# Substitutions in a minibinder against a bacterial DUF5615 protein

The target is a bacterial DUF5615 domain-containing protein.

Target sequence: MFKVIPIYCDEDVDILIKPLLEAKGFKVLTTLDEKMLKASDIQQIEYAIKKRYIFLTHNRAHFEELYTELIAKSIDHPGVIIATRRNVYELARRVSKVLSGYTQENIKNKLLYV

Starting binder: NEEAIIEIARGALRIVREFMALPRPNQASADAATKRIRALLDKEFAKLPDTPETRKQKQIMPEQFPASLESYLQ

This is the structural model for those sequences.
């Protein structure tokens, strides 16, 4: 199991997620870290694809739609996690549990829910 | 044909949403949703021409959407 897979968090995700997931061995980046505040959802997913970052978001409807476009155009992506809004400690637990079953290779193109 | 593939993906995502909206989703309901998704994919891809693009998506999509269901059960 590799814990160096970068997770890129949408601006709506509680920033406490970063130290919580880092304590579990993951590398975590925020929109603030990457100077992508105010970037559109398309720009965010394009950035995640370019950098090969797993993308974590709360915005289900919008990113489900983007996902259908990526499939239709056969564009590979590093994986997207759509999370319900939860206590940030519970979110970190669920994200780490789901990711423990994947490598960077086999999470590619996956749309996951936590 | 991109539009047809988008509509197939939307149909599969609709089944995923129905599963997540169940009062107590479990492995049995995930297995049932998986069968529905695979039946949808088989039916809809049979209507499409056999191209490199449709062949690629016929290989990818049947594994993709069941992974979505399984992640929700975690």
């Amino acid at each position: 199991m590799f814990k160096v897979i970068p997770i890129y968090c949408d601006e709506d995700v509680d920033i406490l997620i970063k130290p919580l997931l880092e304590a579990k061995g993951f590398k975590v980046l925020t929109t603030l870290d990457e100077k992508m505040l105010k970037a559109s959802d398309i720009q965010q997913i394009e950035y995640a694809i370019k950098k090969r970052y797993i993308f974590l978001t709360h915005n289900r409807a919008h990113f489900e739609e983007l996902y259908t476009e990526l499939i239709a155009k056969s564009i590979d992506h590093p994986g997207v996690i759509i999370a319900t809004r939860r206590n940030v400690y519970e979110l970190a637990r669920r994200v780490s549990k789901v990711l423990s079953g994947y490598t960077q290779e086999n999470i590619k193109n996956k749309l996951l829910y936590v | 044909n991109e539009e047809a593939i988008i509509e197939i993906a939307r149909g599969a995502l609709r089944i995923v949403r129905e599963f997540m909206a169940l009062p107590r989703p479990n492995q049995a309901s995930a297995d049932a949703a998986t069968k529905r998704i695979r039946a949808l994919l088989d039916k809809e891809f049979a209507k499409l021409p056999d191209t490199p693009e449709t062949r690629k998506q016929k290989q990818i999509m049947p594994e993709q959407f069941p992974a979505s269901l399984e992640s929700y059960l975690q």

All structures and outcomes here are computed predictions, with no measurements behind them.

## S68M

Is the S68M variant expected to hold the target more tightly than the starting binder?

Prediction: Seemingly yes, and it becomes the running best. In binder helix 3, Ser68 hydrogen-bonds to the backbone of target Leu111 and touches Tyr113. Methionine gives up the bond but lies against target Tyr67, Leu111 and Tyr113, and this wider nonpolar contact probably repays the loss.

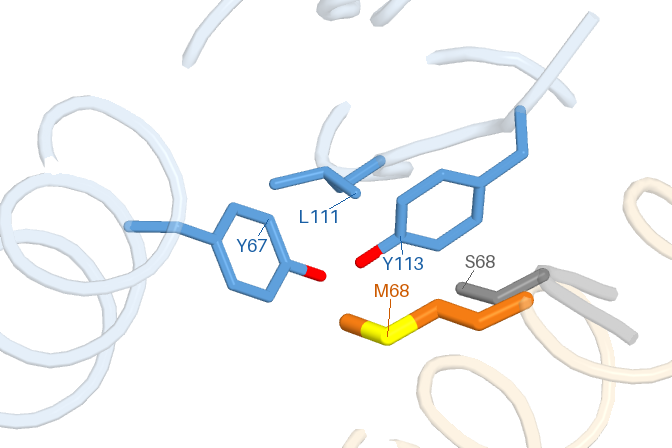
S68M, with the old side chain gray, the new one orange, and target Tyr67, Leu111 and Tyr113 blue. Here and below, any dashes link polar atoms that lie close in one sampled model; the text goes by what most predictions agree on, which may be fewer bonds.

## I6L and L13A

Would the I6L, L13A variant be predicted to bind less well than the running best?

Prediction: Yes, less well. In binder helix 1, Leu6 keeps isoleucine's contacts with target Glu69 and Ala72 but loses Thr68. Binder Ala13 touches target Thr68, where leucine reached Glu64. Thinner packing along the target helix may explain the decline, though either substitution could be responsible.

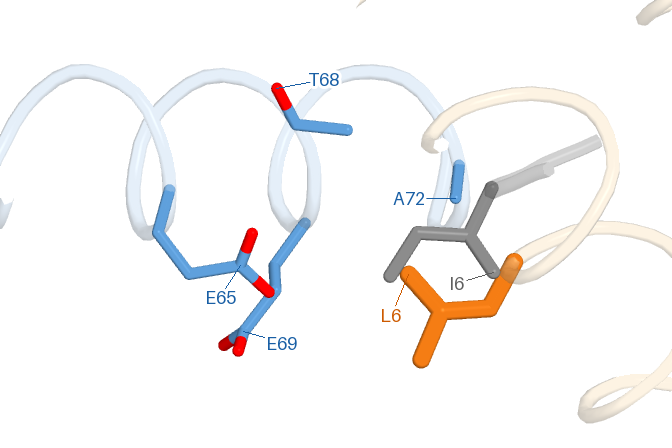
I6L beside target Glu65, Thr68, Glu69 and Ala72.

## L13R and R17L

Do L13R and R17L make a better or a worse predicted binder?

Prediction: A far worse one. In the running best, Leu13 rests against target Glu64, and binder Arg17 forms a salt bridge with it. The variant cannot be placed reliably on the target, so its contacts are unknown. Swapping the nonpolar and charged side chains may spoil their fit around that glutamate.

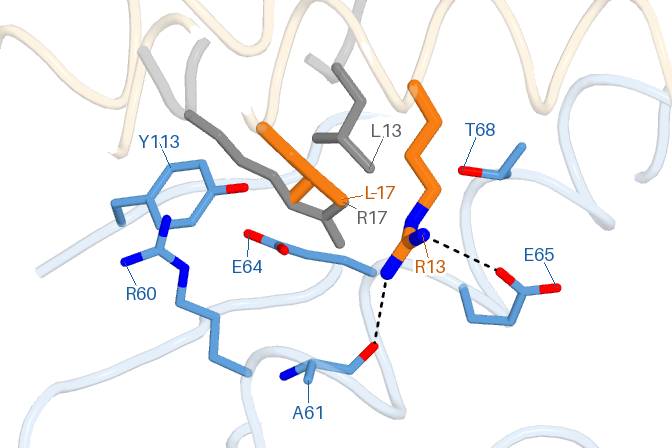
L13R and R17L with target Arg60, Glu64, Glu65 and Thr68.

## E2N and E63D

How does the E2N, E63D variant compare with the running best in modelled affinity?

Prediction: It falls short. Binder Glu2 lies against target Lys73, whereas asparagine only grazes Ala72. Binder position 63 hardly reaches target Lys110 with either acid. Elsewhere, binder Lys56 loses its bonds to target Ser74 and Asp76, so the cost may be indirect.

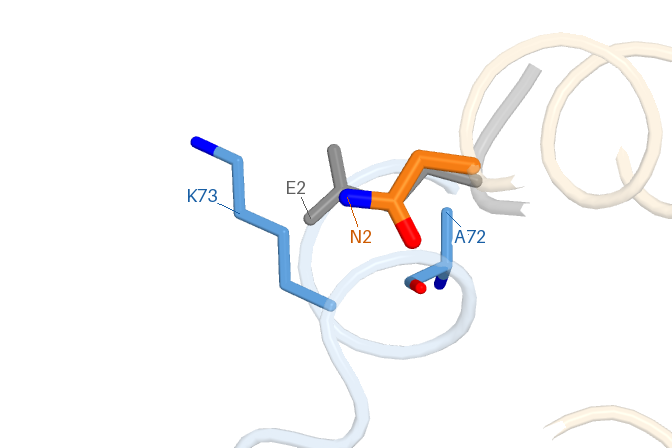
E2N near target Ala72 and Lys73.

## I6T and R10P

Are I6T and R10P together harmful or helpful to the complex?

Prediction: Very harmful. Binder Ile6 spans target Thr68, Glu69 and Ala72, while the smaller threonine keeps only Ala72. Proline removes the salt bridge from binder Arg10 to target Glu65. Lacking a backbone amide hydrogen, it may also distort helix 1.

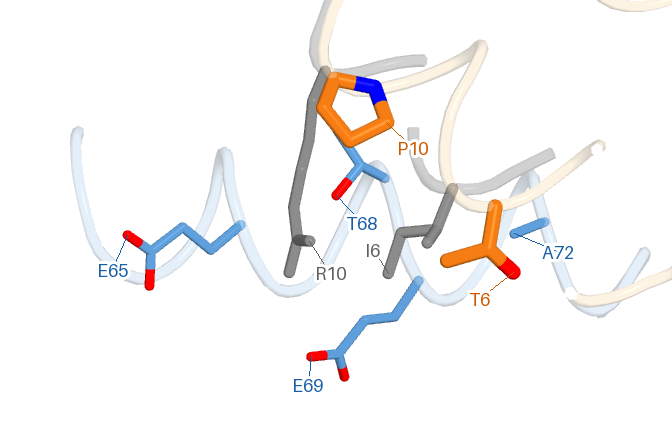
I6T and R10P with target Glu65, Thr68, Glu69 and Ala72.

## I5V and Q64M

Does the I5V, Q64M variant have a tighter computed grip on the target?

Prediction: Seemingly yes, and both substitutions join S68M in the running best. Binder Val5 keeps target Ala72 but loses Ile71. Binder Met64 trades glutamine's hydrogen bonds to target Tyr67 and the Asn109 backbone for packing against Thr68 and Ile71, while binder Arg17 gains a salt bridge to target Glu65. These new contacts may outweigh the losses, but neither substitution can be credited alone.

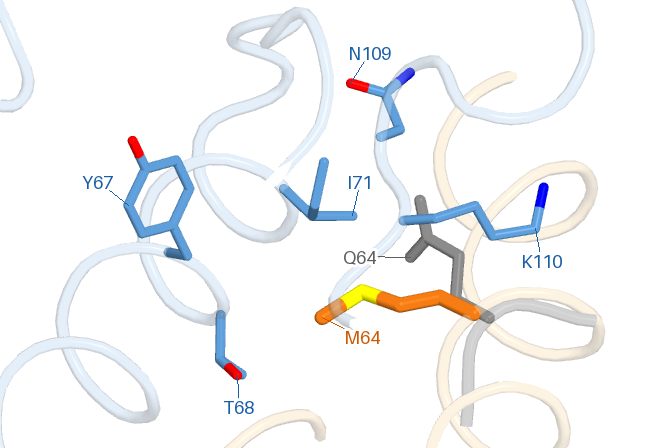
Q64M among target Tyr67, Thr68, Ile71 and Asn109.

## Q57I

Would the Q57I variant be expected to bind less well than the running best?

Prediction: Yes, less well. Binder Gln57 hydrogen-bonds to target Ser74 and the Ala72 backbone, where the target helix gives way to a loop. Isoleucine cannot make these bonds and only brushes the surface, which suggests that this spot needs a polar partner.

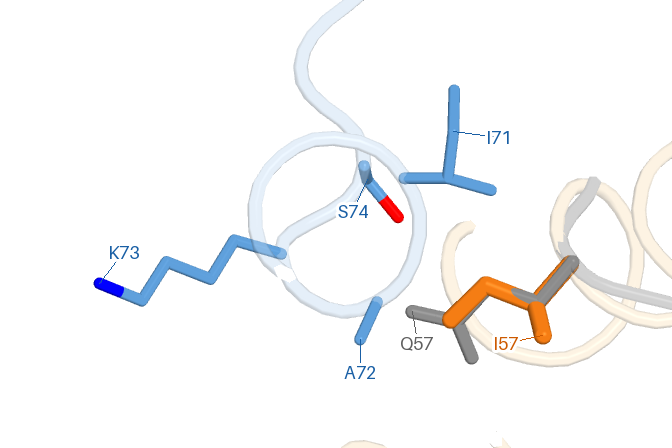
Q57I beside target Ile71, Ala72 and Ser74.

## E2D and Y72A

Do E2D and Y72A yield a better or a worse modelled binder?

Prediction: A far worse one. Binder Asp2 scarcely reaches target Lys73, which glutamate rests against. Binder Ala72 still touches target Tyr113, but offers much less surface than the tyrosine ring it replaces. This variant alone cannot separate the two effects.

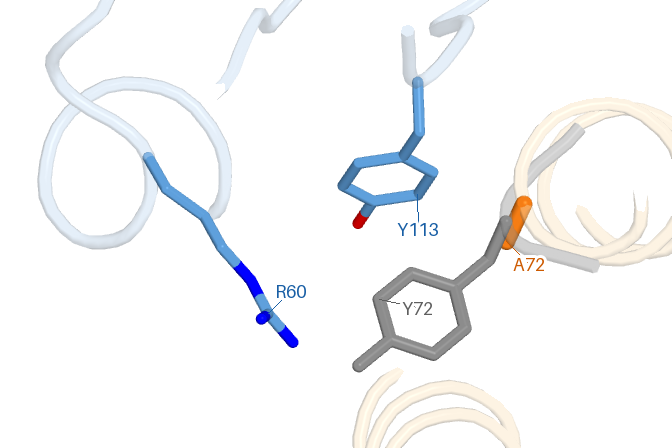
Y72A with target Arg60 and Tyr113.

## E2D

How does E2D alone compare with the running best in predicted affinity?

Prediction: It matches closely and is not carried forward. The shorter acid again loosens the contact with target Lys73, at no evident cost. This points to Y72A, and probably the lost ring against target Tyr113, as the source of the previous decline.

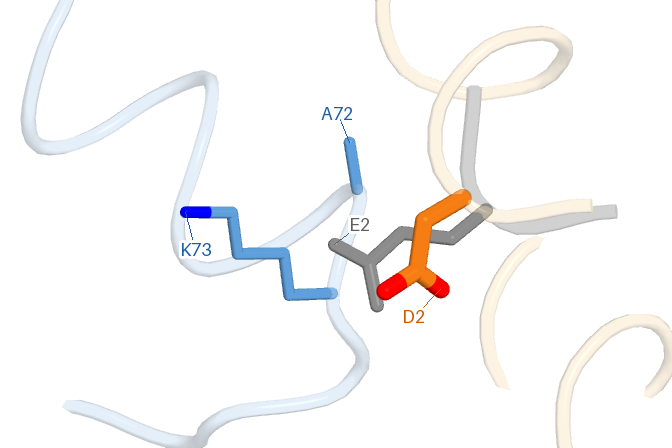
E2D near target Ala72 and Lys73.

## V5I, A67E and M68G

Is the combination of V5I, A67E and M68G harmful or helpful to the complex?

Prediction: Very harmful. Binder Ile5 regains target Ile71. Binder Glu67 adds a salt bridge to target Lys110, which alanine simply touched, and a hydrogen bond to Tyr102. Binder Gly68, however, loses methionine's packing against target Leu111 and Tyr113. The gap and glycine's tendency to loosen helices plausibly outweigh the gains, though M68G is not tested alone.

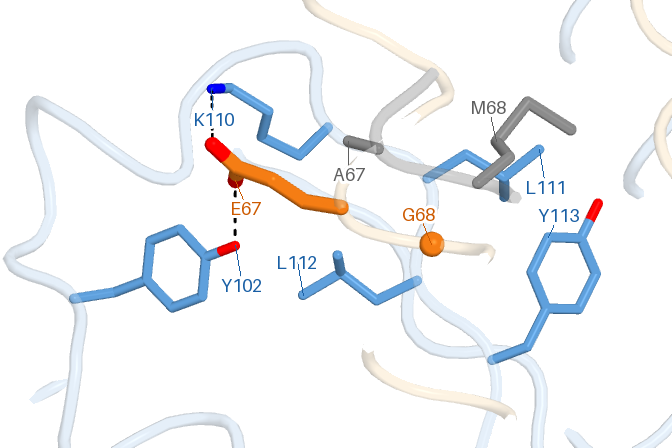
A67E and M68G with target Tyr102, Lys110, Leu111 and Tyr113.

## E3R, M64S and M68S

Is the E3R, M64S, M68S variant predicted to hold the target more tightly?

Prediction: Seemingly yes. Binder Ser64 exchanges methionine's packing for hydrogen bonds to target Tyr67 and the Asn109 backbone, plus contact with Lys110. Binder Ser68 recovers its bond to the backbone of target Leu111. Binder position 3 has no lasting contact before or after. Although methionines featured in earlier gains, paired serines may seat helix 3 better against the target strand. The running best now carries E3R, I5V and Q64S relative to the start.

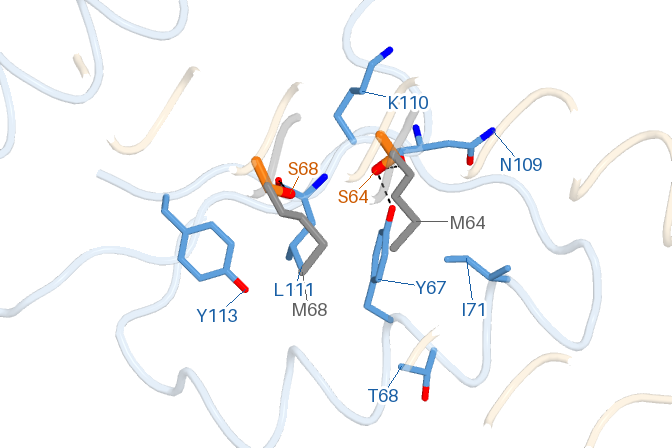
M64S and M68S with target Tyr67, Asn109, Lys110, Leu111 and Tyr113.

## R10G and M61R

Would the R10G, M61R variant be modelled as binding less well than the running best?

Prediction: Yes, far less well. Binder Met61 covers target Ile71, whereas arginine pairs with target Asp14 and the binder shifts, losing bonds made by its Arg17 and Gln57. Binder Arg10 only skims target Thr68, and glycine makes no stable contact. A charge at a nonpolar site and a more flexible helix 1 could both contribute.

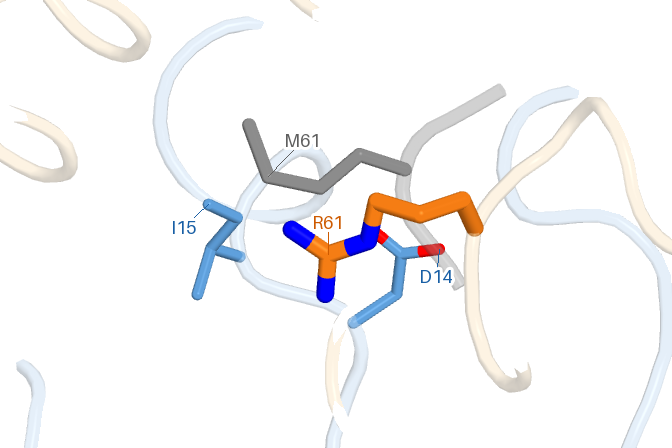
M61R near target Asp14 and Ile15, with the old binder laid onto the new pose.

## A9M and A67S

Do A9M and A67S give a better or a worse predicted binder?

Prediction: A far worse one. Binder Ala9 touches target Thr68, and methionine extends to Tyr67 and Ile71 as well, while binder Phe65 loses target Ile71. Binder Ser67 keeps alanine's contact with target Lys110. Crowding by the methionine is possible, but the contacts do not clearly explain so large a drop.

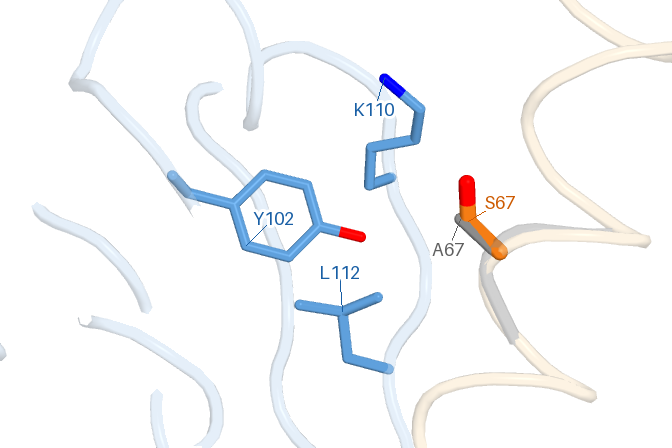
A67S beside target Tyr102, Lys110 and Leu112.

## S68I

How does the S68I variant compare with the running best in computed affinity?

Prediction: It falls far short. Isoleucine touches target Leu111 and Tyr113 but loses serine's hydrogen bond to the Leu111 backbone. Methionine loses that bond too, yet improves the starting design, so shape or context probably matters. A side chain branched near the backbone may fit poorly where a flexible one can adapt.

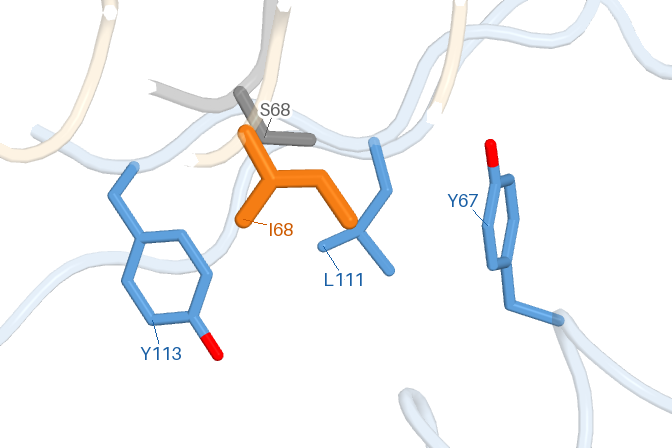
S68I with target Tyr67, Leu111 and Tyr113.

## V16L, A67Y and S71G

Are V16L, A67Y and S71G together harmful or helpful to the complex?

Prediction: Very harmful. Binder Leu16 touches target Tyr113 as valine did, and binder Tyr67 reaches target Tyr102 as well as Lys110. Binder Gly71 makes a backbone hydrogen bond to target Arg94, but loses serine's packing against Val98 and Leu112 and its bond to the Tyr113 backbone. That lost anchor is a plausible cause, though the added bulk may also matter.

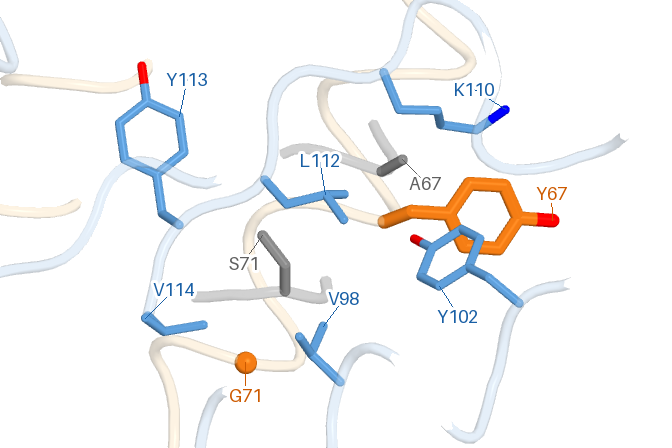
S71G and A67Y with target Val98, Tyr102, Lys110, Leu112 and Tyr113.

## K56R

Is the K56R variant expected to grip the target more tightly?

Prediction: Seemingly not; its modelled grip stays similar, and lysine is kept. Arginine preserves the salt bridge to target Asp76 while losing the hydrogen bond to the Ser74 backbone. The positive charge therefore appears to matter more than that bond.

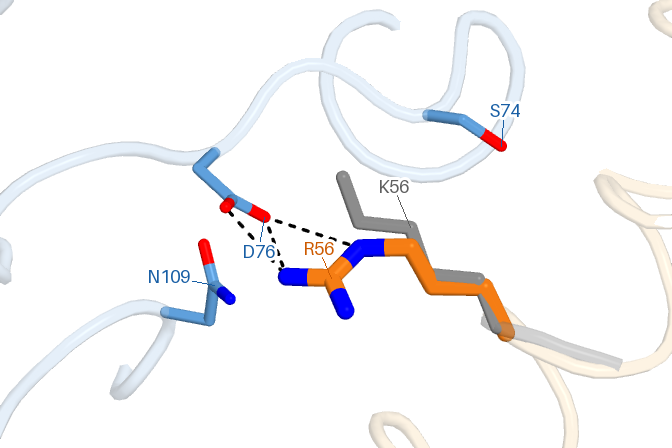
K56R near target Ser74, Asp76 and Asn109.

## I60K

Would the I60K variant be predicted to bind less well than the running best?

Prediction: Yes, less well. Binder Ile60 rests on target Asn109, whereas lysine turns to Ser74 and forms a salt bridge with Asp76. Binder Lys56 loses its bonds to those same residues, so the new lysine seems to displace an existing partner while giving up packing.

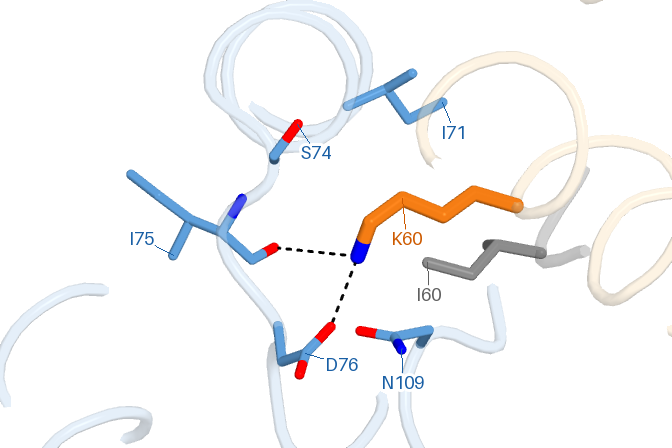
I60K with target Ser74, Asp76 and Asn109.

## V5R, S71Y and Q74W

Do V5R, S71Y and Q74W make a better or a worse computed binder?

Prediction: A far worse one. Binder Arg5 adds contact with target Ile71 and a bond to the Ala72 backbone. Binder Trp74 lies against target Lys97 and Val98, which glutamine only grazed. Binder Tyr71 reaches target Tyr102 but forfeits serine's bond to the Tyr113 backbone, and binder Ser64 loses its bond to target Tyr67. The large rings may unseat helix 3 despite their extra contacts.

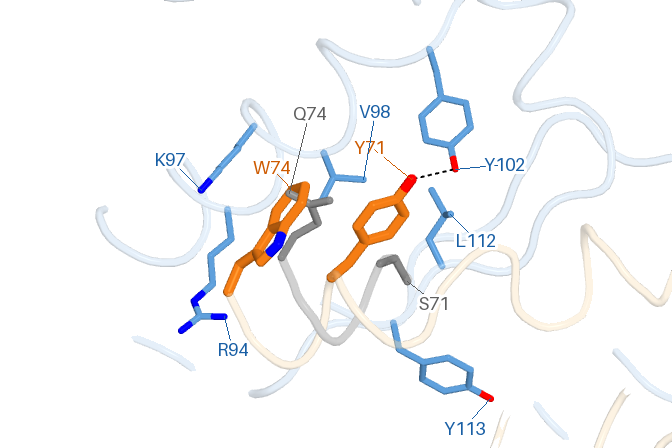
S71Y and Q74W with target Lys97, Val98, Tyr102 and Tyr113.

## V5I

How does the V5I variant compare with the running best in expected affinity?

Prediction: It matches closely, and valine stays. Isoleucine touches target Ile71 as well as Ala72, without evident benefit. This hints that Q64M drives the gain of the I5V, Q64M variant, although the surrounding sequence differs there.

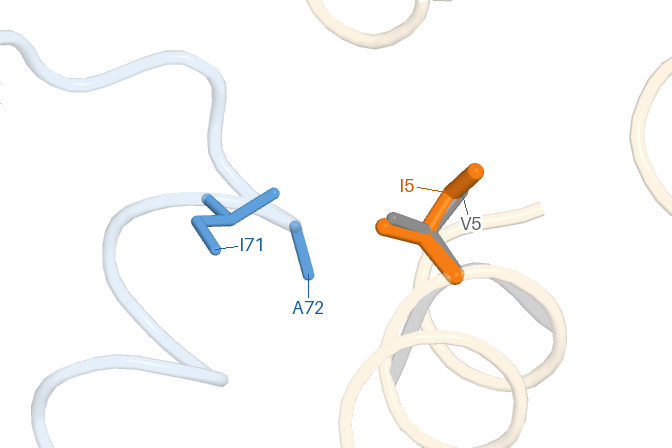
V5I beside target Ile71 and Ala72.

## The design with E3R, I5V and Q64S

The overall best carries E3R, I5V and Q64S. Its interface is modelled with confidence, and it is predicted to bind far better than the start.

Final sequence: NERAVIEIARGALRIVREFMALPRPNQASADAATKRIRALLDKEFAKLPDTPETRKQKQIMPESFPASLESYLQ

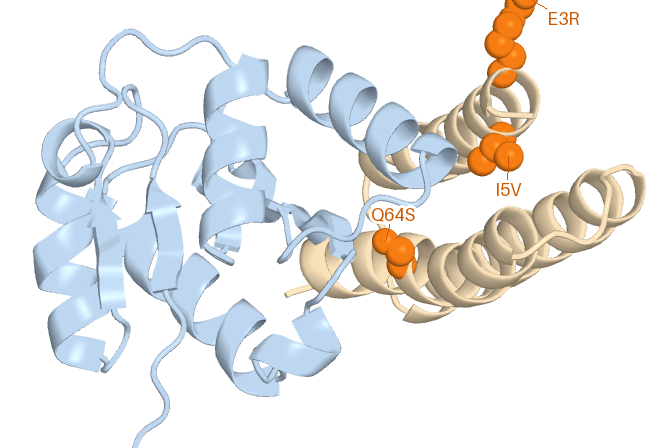
The final complex, with the target pale blue, the binder pale orange and side chains that differ from the start as orange spheres.

## What this target wants from a binder

The predictions favor small hydrogen-bonding side chains where helix 3 meets the target strand. Binder Ser64, Ser68 and Ser71 bond to the backbones of target Asn109, Leu111 and Tyr113, respectively. Methionines at binder positions 64 and 68 offer a lower-ranked alternative. Nonpolar packing flanks these bonds, with binder Tyr72 against target Tyr113 and binder Met61 and Phe65 around target Ile71. Near the target's Ser74 and Asp76, the favored binder has glutamine at 57 and lysine or arginine at 56.

On helix 1, the predictions favor keeping binder Ile6, Ala9 and Leu13 against the target helix and binder Arg17 paired with target Glu64, although this evidence comes from combined substitutions. Binder position 5 accepts valine or isoleucine, and position 2 accepts either acid.

In the binder, the predictions disfavor isoleucine at 57 or 68, a competing lysine at 60 and loss of the ring at 72. With less certainty, they also disfavor glycine or proline in the contacting helices, charge at 61 and bulk at 9 or 71. Extra contacts do not by themselves improve predicted binding, so each must be weighed against what it displaces.